A lone tyrosine sits on a helix of our target, a bacterial (4Fe-4S)-binding protein, just beyond a run of alternating glutamates and lysines. Nearby lie a loop of valines and leucine and another helical stretch rich in acidic side chains. The binder facing this surface is an antibody Fv. All structures here are modeled, and every effect on binding is a prediction drawn from them, not a measurement.

The target, possibly one domain of the protein: MIASIGGASALLIVTEPTVSGLHDMKRVAELAAHFKVPAMVCVNKYDLNPGQTDAIEELAKKQKMVVLGRIPFDPIFTESMIQGKTIFEYNQDSETSKTVKEIWYNLLSTIQ

The starting antibody: VH: EVQLVESGGGLVQPGGSLRLSCAASGFTFSNYRMHWVRQAPGKGLEWVAYIQVKVGLDYYADSVKGRFTISADTSKNTAYLQMNSLRAEDTAVYYCARESDTPNRILSGLGYWGQGTLVTVSS VL: DIQMTQSPSSLSASVGDRVTITCRASQSISDELAWYQQKPGKAPKLLIYSASSLQSGVPSRFSGSRSGTDFTLTISSLQPEDFATYYCQQYRNTPFTFGQGTKVEIK

Predicted starting complex, target first:
Amino acid sequence: MIASIGGASALLIVTEPTVSGLHDMKRVAELAAHFKVPAMVCVNKYDLNPGQTDAIEELAKKQKMVVLGRIPFDPIFTESMIQGKTIFEYNQDSETSKTVKEIWYNLLSTIQ
Amino acid sequence: EVQLVESGGGLVQPGGSLRLSCAASGFTFSNYRMHWVRQAPGKGLEWVAYIQVKVGLDYYADSVKGRFTISADTSKNTAYLQMNSLRAEDTAVYYCARESDTPNRILSGLGYWGQGTLVTVSS
Amino acid sequence: DIQMTQSPSSLSASVGDRVTITCRASQSISDELAWYQQKPGKAPKLLIYSASSLQSGVPSRFSGSRSGTDFTLTISSLQPEDFATYYCQQYRNTPFTFGQGTKVEIK
């Protein structure tokens, strides 16, 4: 999950609520801090492990990262992909589609 | 300066409908979540609903889900709470509210509140 | 839904007293808790956000702290204008539930 570092204006970390997701996020956050690149976090499939989601978000906040939001596990991603569509083309009014749009807006507001 | 002004409260019979308005000024309306919070006479605060104005993401308390609809009109900088199938337990002062601006936080406490509008549901 | 259990429901205190109000969450809410003050006939006023961060314009005698799922609002030296009802609210997950409130009265 390594995003572009060095010369990037910002870094978005998208992770899952696992022990390895927490460790990976911590490692990438340390790199972002070293290069002085602002970092943001979004936990995907957050409801699969609410305790690990809390741990990831708490660590992110302690390291001065912005938590943009969290995306639930949702079959819409697989269903839309099978039809060759984005989730927005498939069902723009779904709760998940609205959540992803809100996270996108939060990202734009943060990188300004 | 941020201002929120509620209107539309009044007396309504059980089973009736009422629409509350929250006129907003002093900030970019579409950039925020707008909340409704109510307080029954002599009781505590109860969160009712919010809408993220730009994307239309809305959530409701279980006590109002299916009966109340929150909406927003960006051309009028106004949020609405459409209340249908009203019950006596919906009697309350209804406040609209907006989060504070806080550094490095997307969601925070509700820093701006209107004056409230009273809804009375009685036969 | 996350339950917020606030205690005590009321207390009596004198000007100058140190006052402590607690709020317990039924599950982890991280630091996503706010404290509000409300006087009769008025809208609530935000005091503390993120469990311990003081809202702009709020006197420094107000402070908040967290230990796990237990949250505390402290008024270090009660003033006449502090007699009010105080509420906690979690904003971790919808519905964004409030505690039941604590009324602080003149002794």
């Amino acid at each position: 999950m390594i995003a572009s570092i060095g010369g990037a204006s910002a870094l978005l970390i998208v992770t899952e609520p696992t022990v390895s997701g927490l460790h990976d996020m911590k490692r990438v956050a340390e790199l972002a801090a070293h290069f002085k690149v602002p970092a943001m976090v979004c936990v995907n499939k957050y409801d699969l492990n609410p305790g690990q989601t809390d741990a990831i978000e708490e660590l992110a906040k302690k390291q001065k990262m912005v938590v943009l939001g969290r995306i639930p596990f949702d079959p819409i991603f697989t269903e839309s992909m099978i039809q060759g569509k984005t989730i927005f083309e498939y069902n723009q009014d779904s709760e998940t589609s609205k959540t992803v749009k809100e996270i996108w807006y939060n990202l734009l507001s943060t990188i300004q | 300066e941020v201002q929120l002004v509620e209107s539309g409260g009044g007396l309504v019979q059980p089973g009736g409908s009422l629409r509350l308005s929250c006129a907003a000024s002093g900030f970019t309306f579409s950039n925020y979540r707008m909340h409704w919070v109510r307080q029954a006479p002599g009781k505590g605060l109860e969160w009712v609903a919010y809408i993220q104005v730009k994307v239309g993401l809305d959530y409701y308390a279980d006590s109002v889900k299916g009966r109340f609809t929150i909406s927003a009109d960006t051309s009028k900088n106004t949020a609405y709470l459409q209340m249908n199938s009203l019950r006596a337990e919906d009697t309350a002062v209804y406040y609209c509210a907006r989060e504070s601006d806080t550094p490095n936080r997307i969601l925070s406490g509700l820093g701006y509140w209107g004056q409230g509008t009273l809804v009375t549901v009685s036969s | 839904d996350i339950q917020m259990t606030q205690s005590p429901s009321s207390l009596s205190a004198s000007v100058g007293d140190r006052v402590t109000i607690t709020c317990r969450a039924s599950q982890s809410i991280s630091d996503e808790l706010a404290w509000y003050q409300q006087k009769p006939g008025k809208a609530p006023k935000l005091l503390i956000y993120s469990a311990s961060s003081l809202q702009s314009g709020v006197p420094s005698r107000f402070s908040g702290s967290r230990s796990g799922t237990d949250f505390t609002l402290t008024i270090s030296s009660l003033q006449p204008e502090d007699f009010a009802t105080y509420y906690c609210q979690q904003y971790r997950n919808t519905p964004f539930t409030f505690g039941q409130g604590t009324k602080v009265e003149i002794k």

Residues are numbered sequentially along each chain, not by an antibody scheme. Each variant is compared with the baseline, the best design so far.

## Variant 1: light R92->P

Light R92, in CDR-L3, forms salt bridges with target D54 and E57, despite lying near the positive target R70. With proline here, the antibody is predicted to bind more weakly. The model finds no reliable pose, so new contacts are unknown, but proline has no charge to offer those acids.

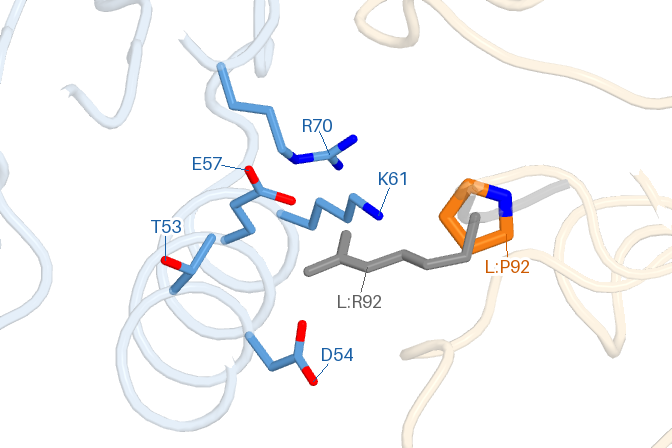
Light R92->P overlaid on the baseline pose, with the old side chain gray, the new one orange, and target T53, D54, E57, K61 and R70 blue. The close-ups each come from a single predicted structure, whose polar contacts are dashed; only those that persist from model to model count as bonds in the text.

## Variant 2: light R92->E

This mutation reverses the charge that pairs with target D54 and E57. It is expected to reduce affinity sharply. Again the pose is uncertain, though repulsion from those acids would plausibly outweigh any attraction to target R70. The arginine stays.

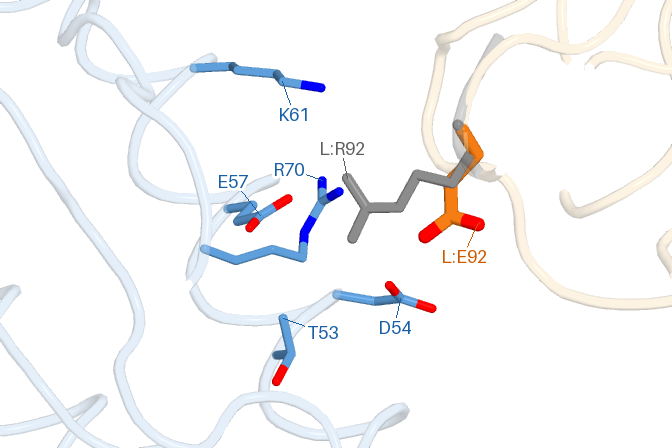
Light R92->E overlaid on the baseline pose, near target D54, E57 and R70.

## Variant 3: heavy I106->T

In CDR-H3, heavy I106 rests against target V67 and N106. Threonine leaves predicted affinity about the same. It only grazes target N106, which suggests the isoleucine's packing contributes little.

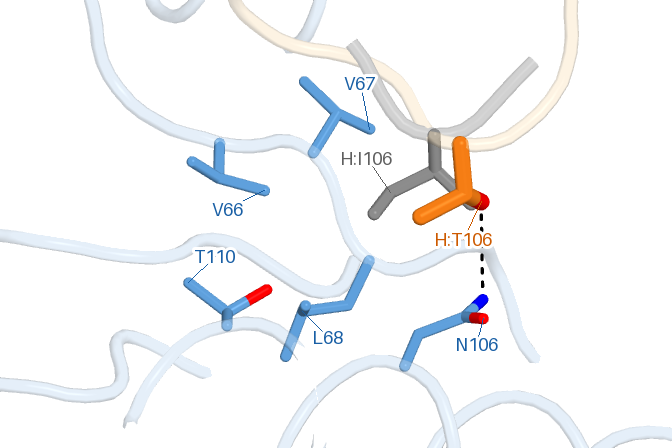
Heavy I106->T beside target V67 and N106.

## Variant 4: heavy I106->P

Proline takes the place of the same isoleucine next to target V67 and N106, and the model sees no real change in binding. The ring lies against target N106, while light R92 gains a backbone hydrogen bond with target R70. Neither substitution at 106 is kept.

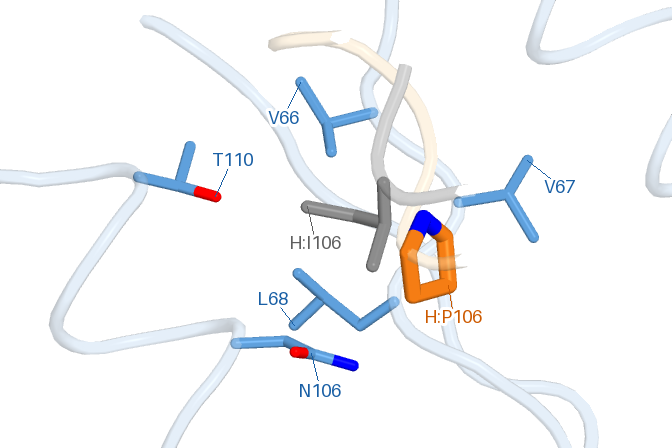
Heavy I106->P with target V67, L68 and N106.

## Variant 5: heavy Y59->F

Heavy Y59, in CDR-H2, touches target E95 and hydrogen-bonds to it. Removing its hydroxyl is predicted to stabilize the complex. The phenylalanine settles against target K98, and contacts shift elsewhere: heavy Q52 meets target Y105, light S28 meets target P50, and light S30 makes a backbone hydrogen bond with target D54, while heavy V55 leaves target K101.

An exposed hydrogen bond competes with water and can be worth little, so giving it up may let the antibody seat itself better. This variant becomes the baseline.

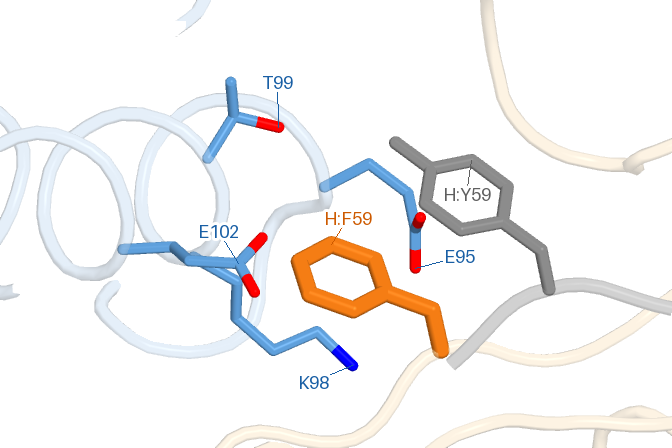
Heavy Y59->F near target E95 and K98.

## Variant 6: light L33->V

Light L33, in CDR-L1, has no lasting contact with the target. The valine variant is about as likely to bind, by the model. Valine also stays out of the interface, and although heavy I106 now reaches target L68, the baseline stands.

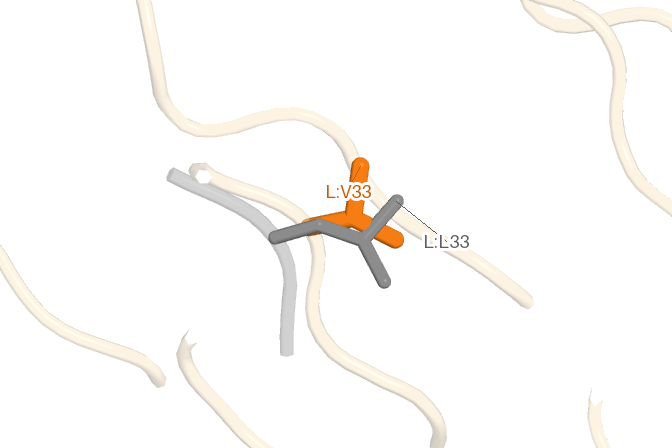
Light L33->V, with no target residue close enough to draw.

## Variant 7: heavy I106->N

In the current baseline, heavy I106 only brushes target N106. Asparagine is expected to make little difference to affinity. It skims target K61 and V67, trading one marginal role for another, and is not adopted.

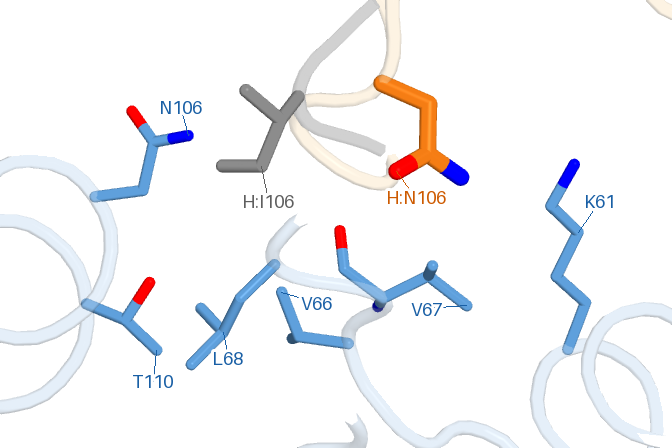
Heavy I106->N among target K61, V67 and N106.

## Variant 8: heavy V55->A

Heavy V55, in CDR-H2, leans on target Y105, the lone tyrosine. Predicted binding holds steady with alanine. The methyl group still reaches the ring, though heavy Q52 loses touch with it, so a small side chain seems sufficient. Valine remains in the baseline.

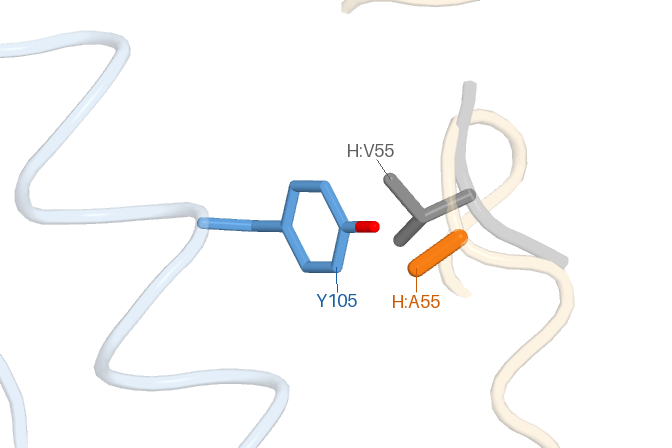
Heavy V55->A against target Y105.

## Variant 9: heavy F59->V

Heavy F59 lies along target K98. Swapping it for valine has no clear effect on predicted affinity. Valine makes no consistent target contact, heavy D58 loses its salt bridge to target K98, and light S28 and S30 release target P50 and D54, while heavy I106 picks up target V67.

The earlier gain may therefore owe more to shedding tyrosine's hydroxyl than to the ring's packing. Phenylalanine is retained.

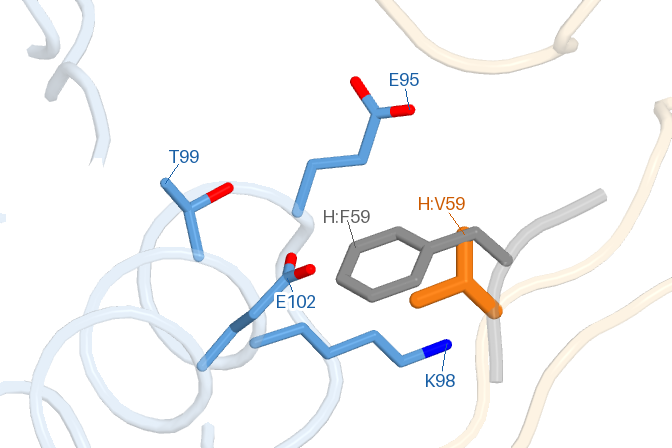
Heavy F59->V near target E95 and K98.

## Variant 10: heavy Q52->H

Heavy Q52, also in CDR-H2, sits against target Y105. The histidine variant is expected to be an equally good binder. Its ring touches both target E102 and Y105, and heavy I106 reaches target L68, but the added contact brings no evident benefit. Glutamine stays.

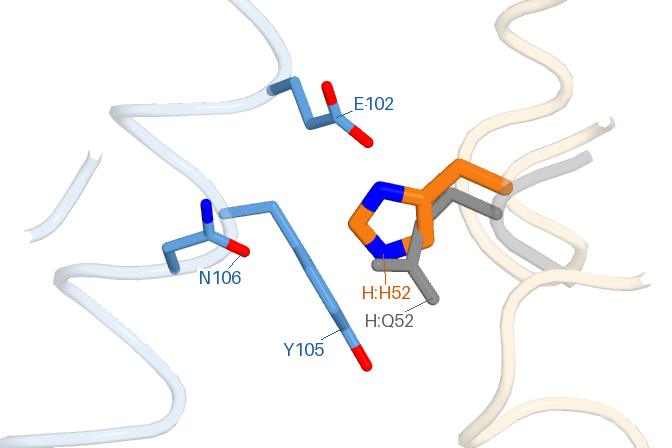
Heavy Q52->H beside target E102 and Y105.

## Variant 11: light Q27->L

Light Q27, in CDR-L1, makes a glancing contact with target P50. With leucine, the modeled complex is about as stable as before. Leucine finds no steady partner, as might be expected at the rim of an interface, and the baseline is unchanged.

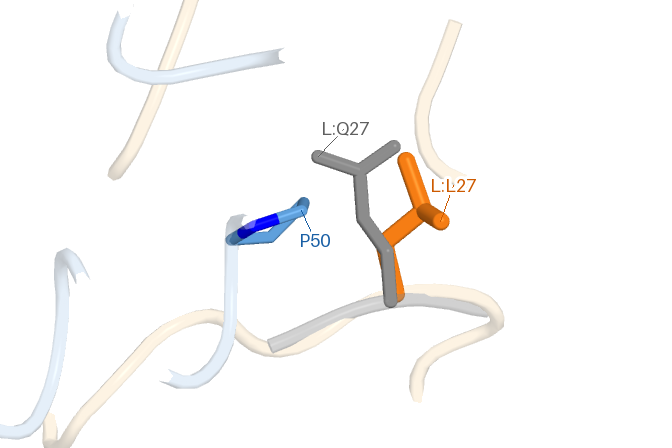
Light Q27->L near target P50.

## Variant 12: heavy L57->S

Heavy L57, in CDR-H2, presses against target K101 and E102. The serine variant is predicted to bind more tightly. Serine fits against target K98 and E102 and hydrogen-bonds to the glutamate, while heavy R105 comes to rest on target S109.

Leucine covers these charged groups without offering them a polar partner, so a small, neutral hydroxyl probably suits them better. The mutation joins the baseline.

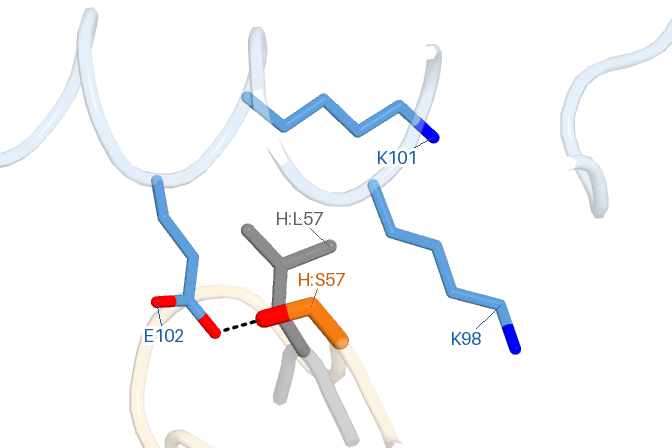
Heavy L57->S among target K98, K101 and E102.

## Variant 13: heavy R105->F

Heavy R105, in CDR-H3, hydrogen-bonds to the backbone of target S109 and lies against target S109 and T110. Phenylalanine here is expected to enhance affinity. The ring takes up a different spot, against target V66, L68 and N106.

The arginine had no salt bridge to the target to lose, and the likely gain comes from shielding the hydrophobic loop from water. This is the new baseline.

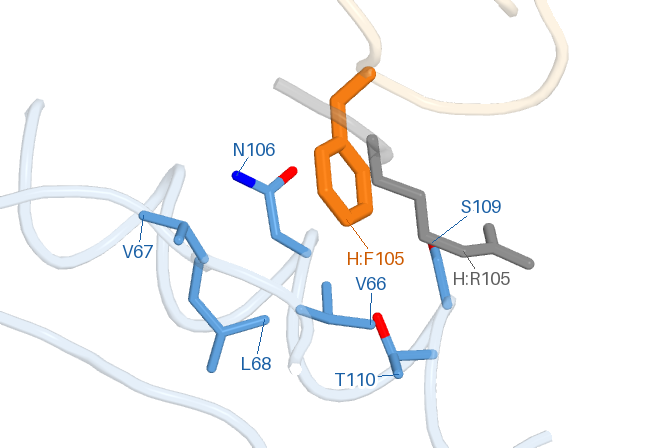
Heavy R105->F with target V66, L68, N106, S109 and T110.

## Variant 14: heavy S57->D

Heavy S57 touches target K98 and donates a hydrogen bond to target E102. The aspartate variant is much less likely to bind, by the model. It forms a salt bridge with target K101, but puts a negative charge beside target E102 in place of the hydrogen bond.

The light chain shifts too. Light D31 and E32 gain salt bridges to target K61 and R70, respectively, but light E32 nears the acidic target E57, and light I29, S30 and N93 lose hydrogen bonds. Repulsion at target E102 may unsettle the whole pose, so serine stays.

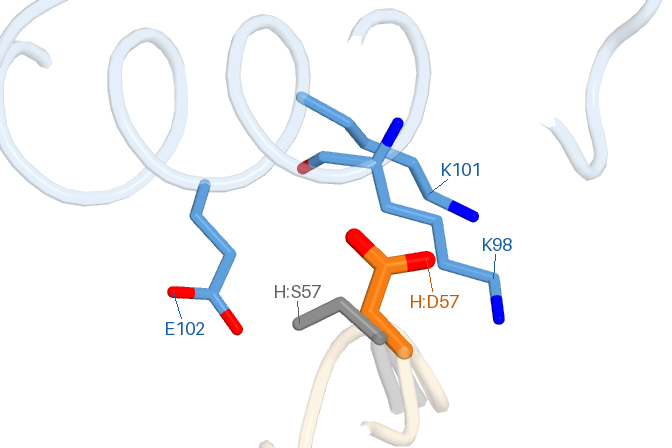
Heavy S57->D among target K98, K101 and E102.

## Variant 15: heavy I106->N

This mutation returns on a baseline where heavy I106 no longer holds any regular target contact. Predicted affinity is essentially unchanged. Asparagine makes no lasting contact either, and isoleucine is left in place.

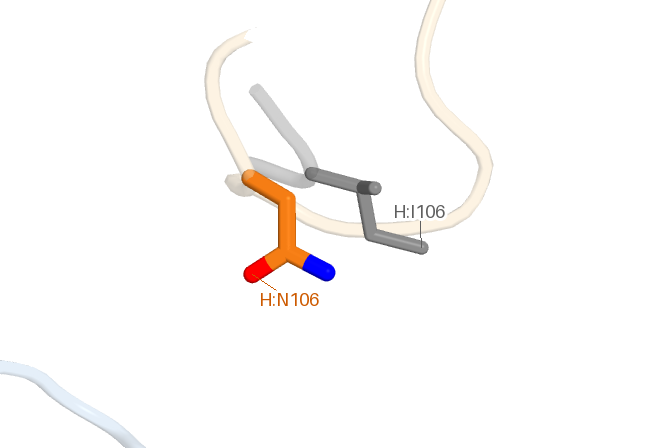
Heavy I106->N, with no target residue within drawing range.

## Variant 16: heavy S100->I

Heavy S100, in CDR-H3, has no stable contact with the target. Isoleucine is predicted to destabilize the complex. It makes no direct contact itself, but heavy F105 slips off target N106 and light E32 approaches the like-charged target E57. The bulkier side chain may reshape the loop, and it is not carried forward.

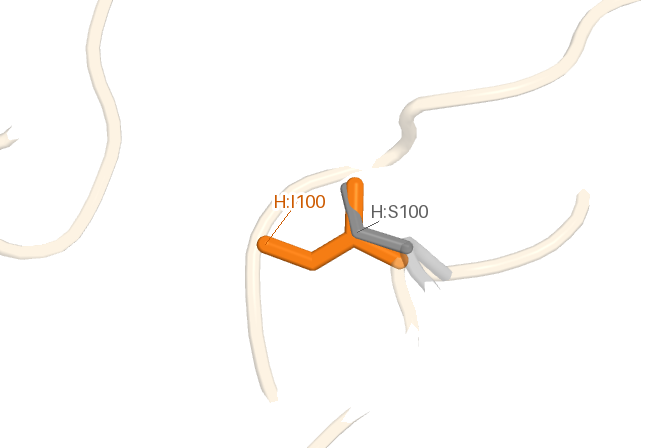
Heavy S100->I, with no target residue near enough to show.

## Variant 17: light D31->Y

Light D31, in CDR-L1, pairs with target K61 in the starting design but has no steady partner in this baseline. The tyrosine variant is expected to be a far weaker binder. Its ring just brushes target E58, light I29 loses its backbone hydrogen bond to target D54, and light E32 gains a salt bridge with target R70. These contacts do not explain so large a drop, though a disturbed loop is possible. Aspartate stays.

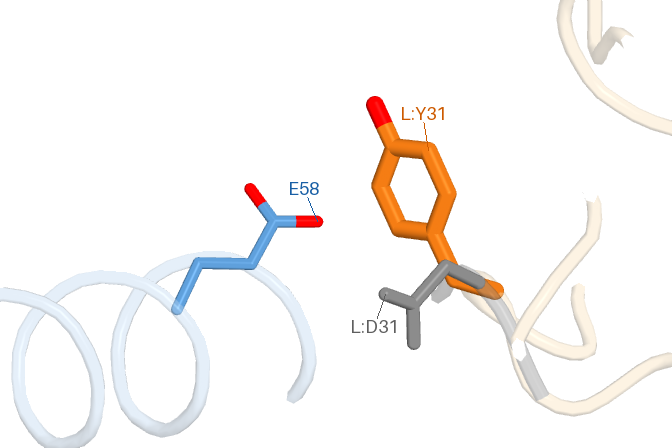
Light D31->Y near target E58.

## The resulting design

The best design is variant 13, carrying heavy L57->S/Y59->F/R105->F and the original light chain. It is predicted to bind much more tightly than the starting antibody, and the model is confident in its interface.

Its sequence: VH: EVQLVESGGGLVQPGGSLRLSCAASGFTFSNYRMHWVRQAPGKGLEWVAYIQVKVGSDFYADSVKGRFTISADTSKNTAYLQMNSLRAEDTAVYYCARESDTPNFILSGLGYWGQGTLVTVSS VL: DIQMTQSPSSLSASVGDRVTITCRASQSISDELAWYQQKPGKAPKLLIYSASSLQSGVPSRFSGSRSGTDFTLTISSLQPEDFATYYCQQYRNTPFTFGQGTKVEIK

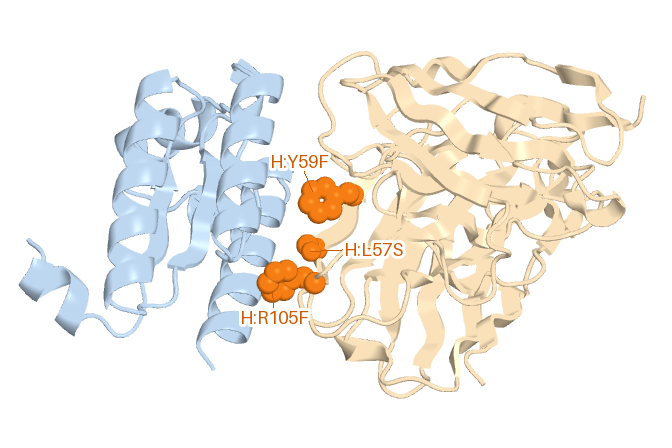
The final complex, with the target pale blue, the antibody pale orange, and side chains that differ from the start as orange spheres.

## What this target wants

On the acidic helix, the predictions favor arginine at light 92, paired with target D54 and E57. In the final model, light R66 and E32 bridge to target E58 and K61, while light S28, I29 and S30 hydrogen-bond to target D54.

On the tyrosine's helix, they favor a small, neutral hydrogen-bond donor at heavy 57 for target E102, and a nonpolar side chain at heavy 59, near target K98. Heavy Y50, D58 and K65 add polar contacts with target E102, K98 and E95, respectively. At the hydrophobic loop, the model prefers an aromatic ring at heavy 105, covering target V66 and L68.

Heavy 106 tolerates varied side chains, and heavy 52 and 55 and light 27 and 33 each accept the substitution tried. The predictions argue against proline at light 92, and especially against acids there or at heavy 57. They also disfavor added bulk at heavy 100 and light 31, even though neither holds a steady contact with the target.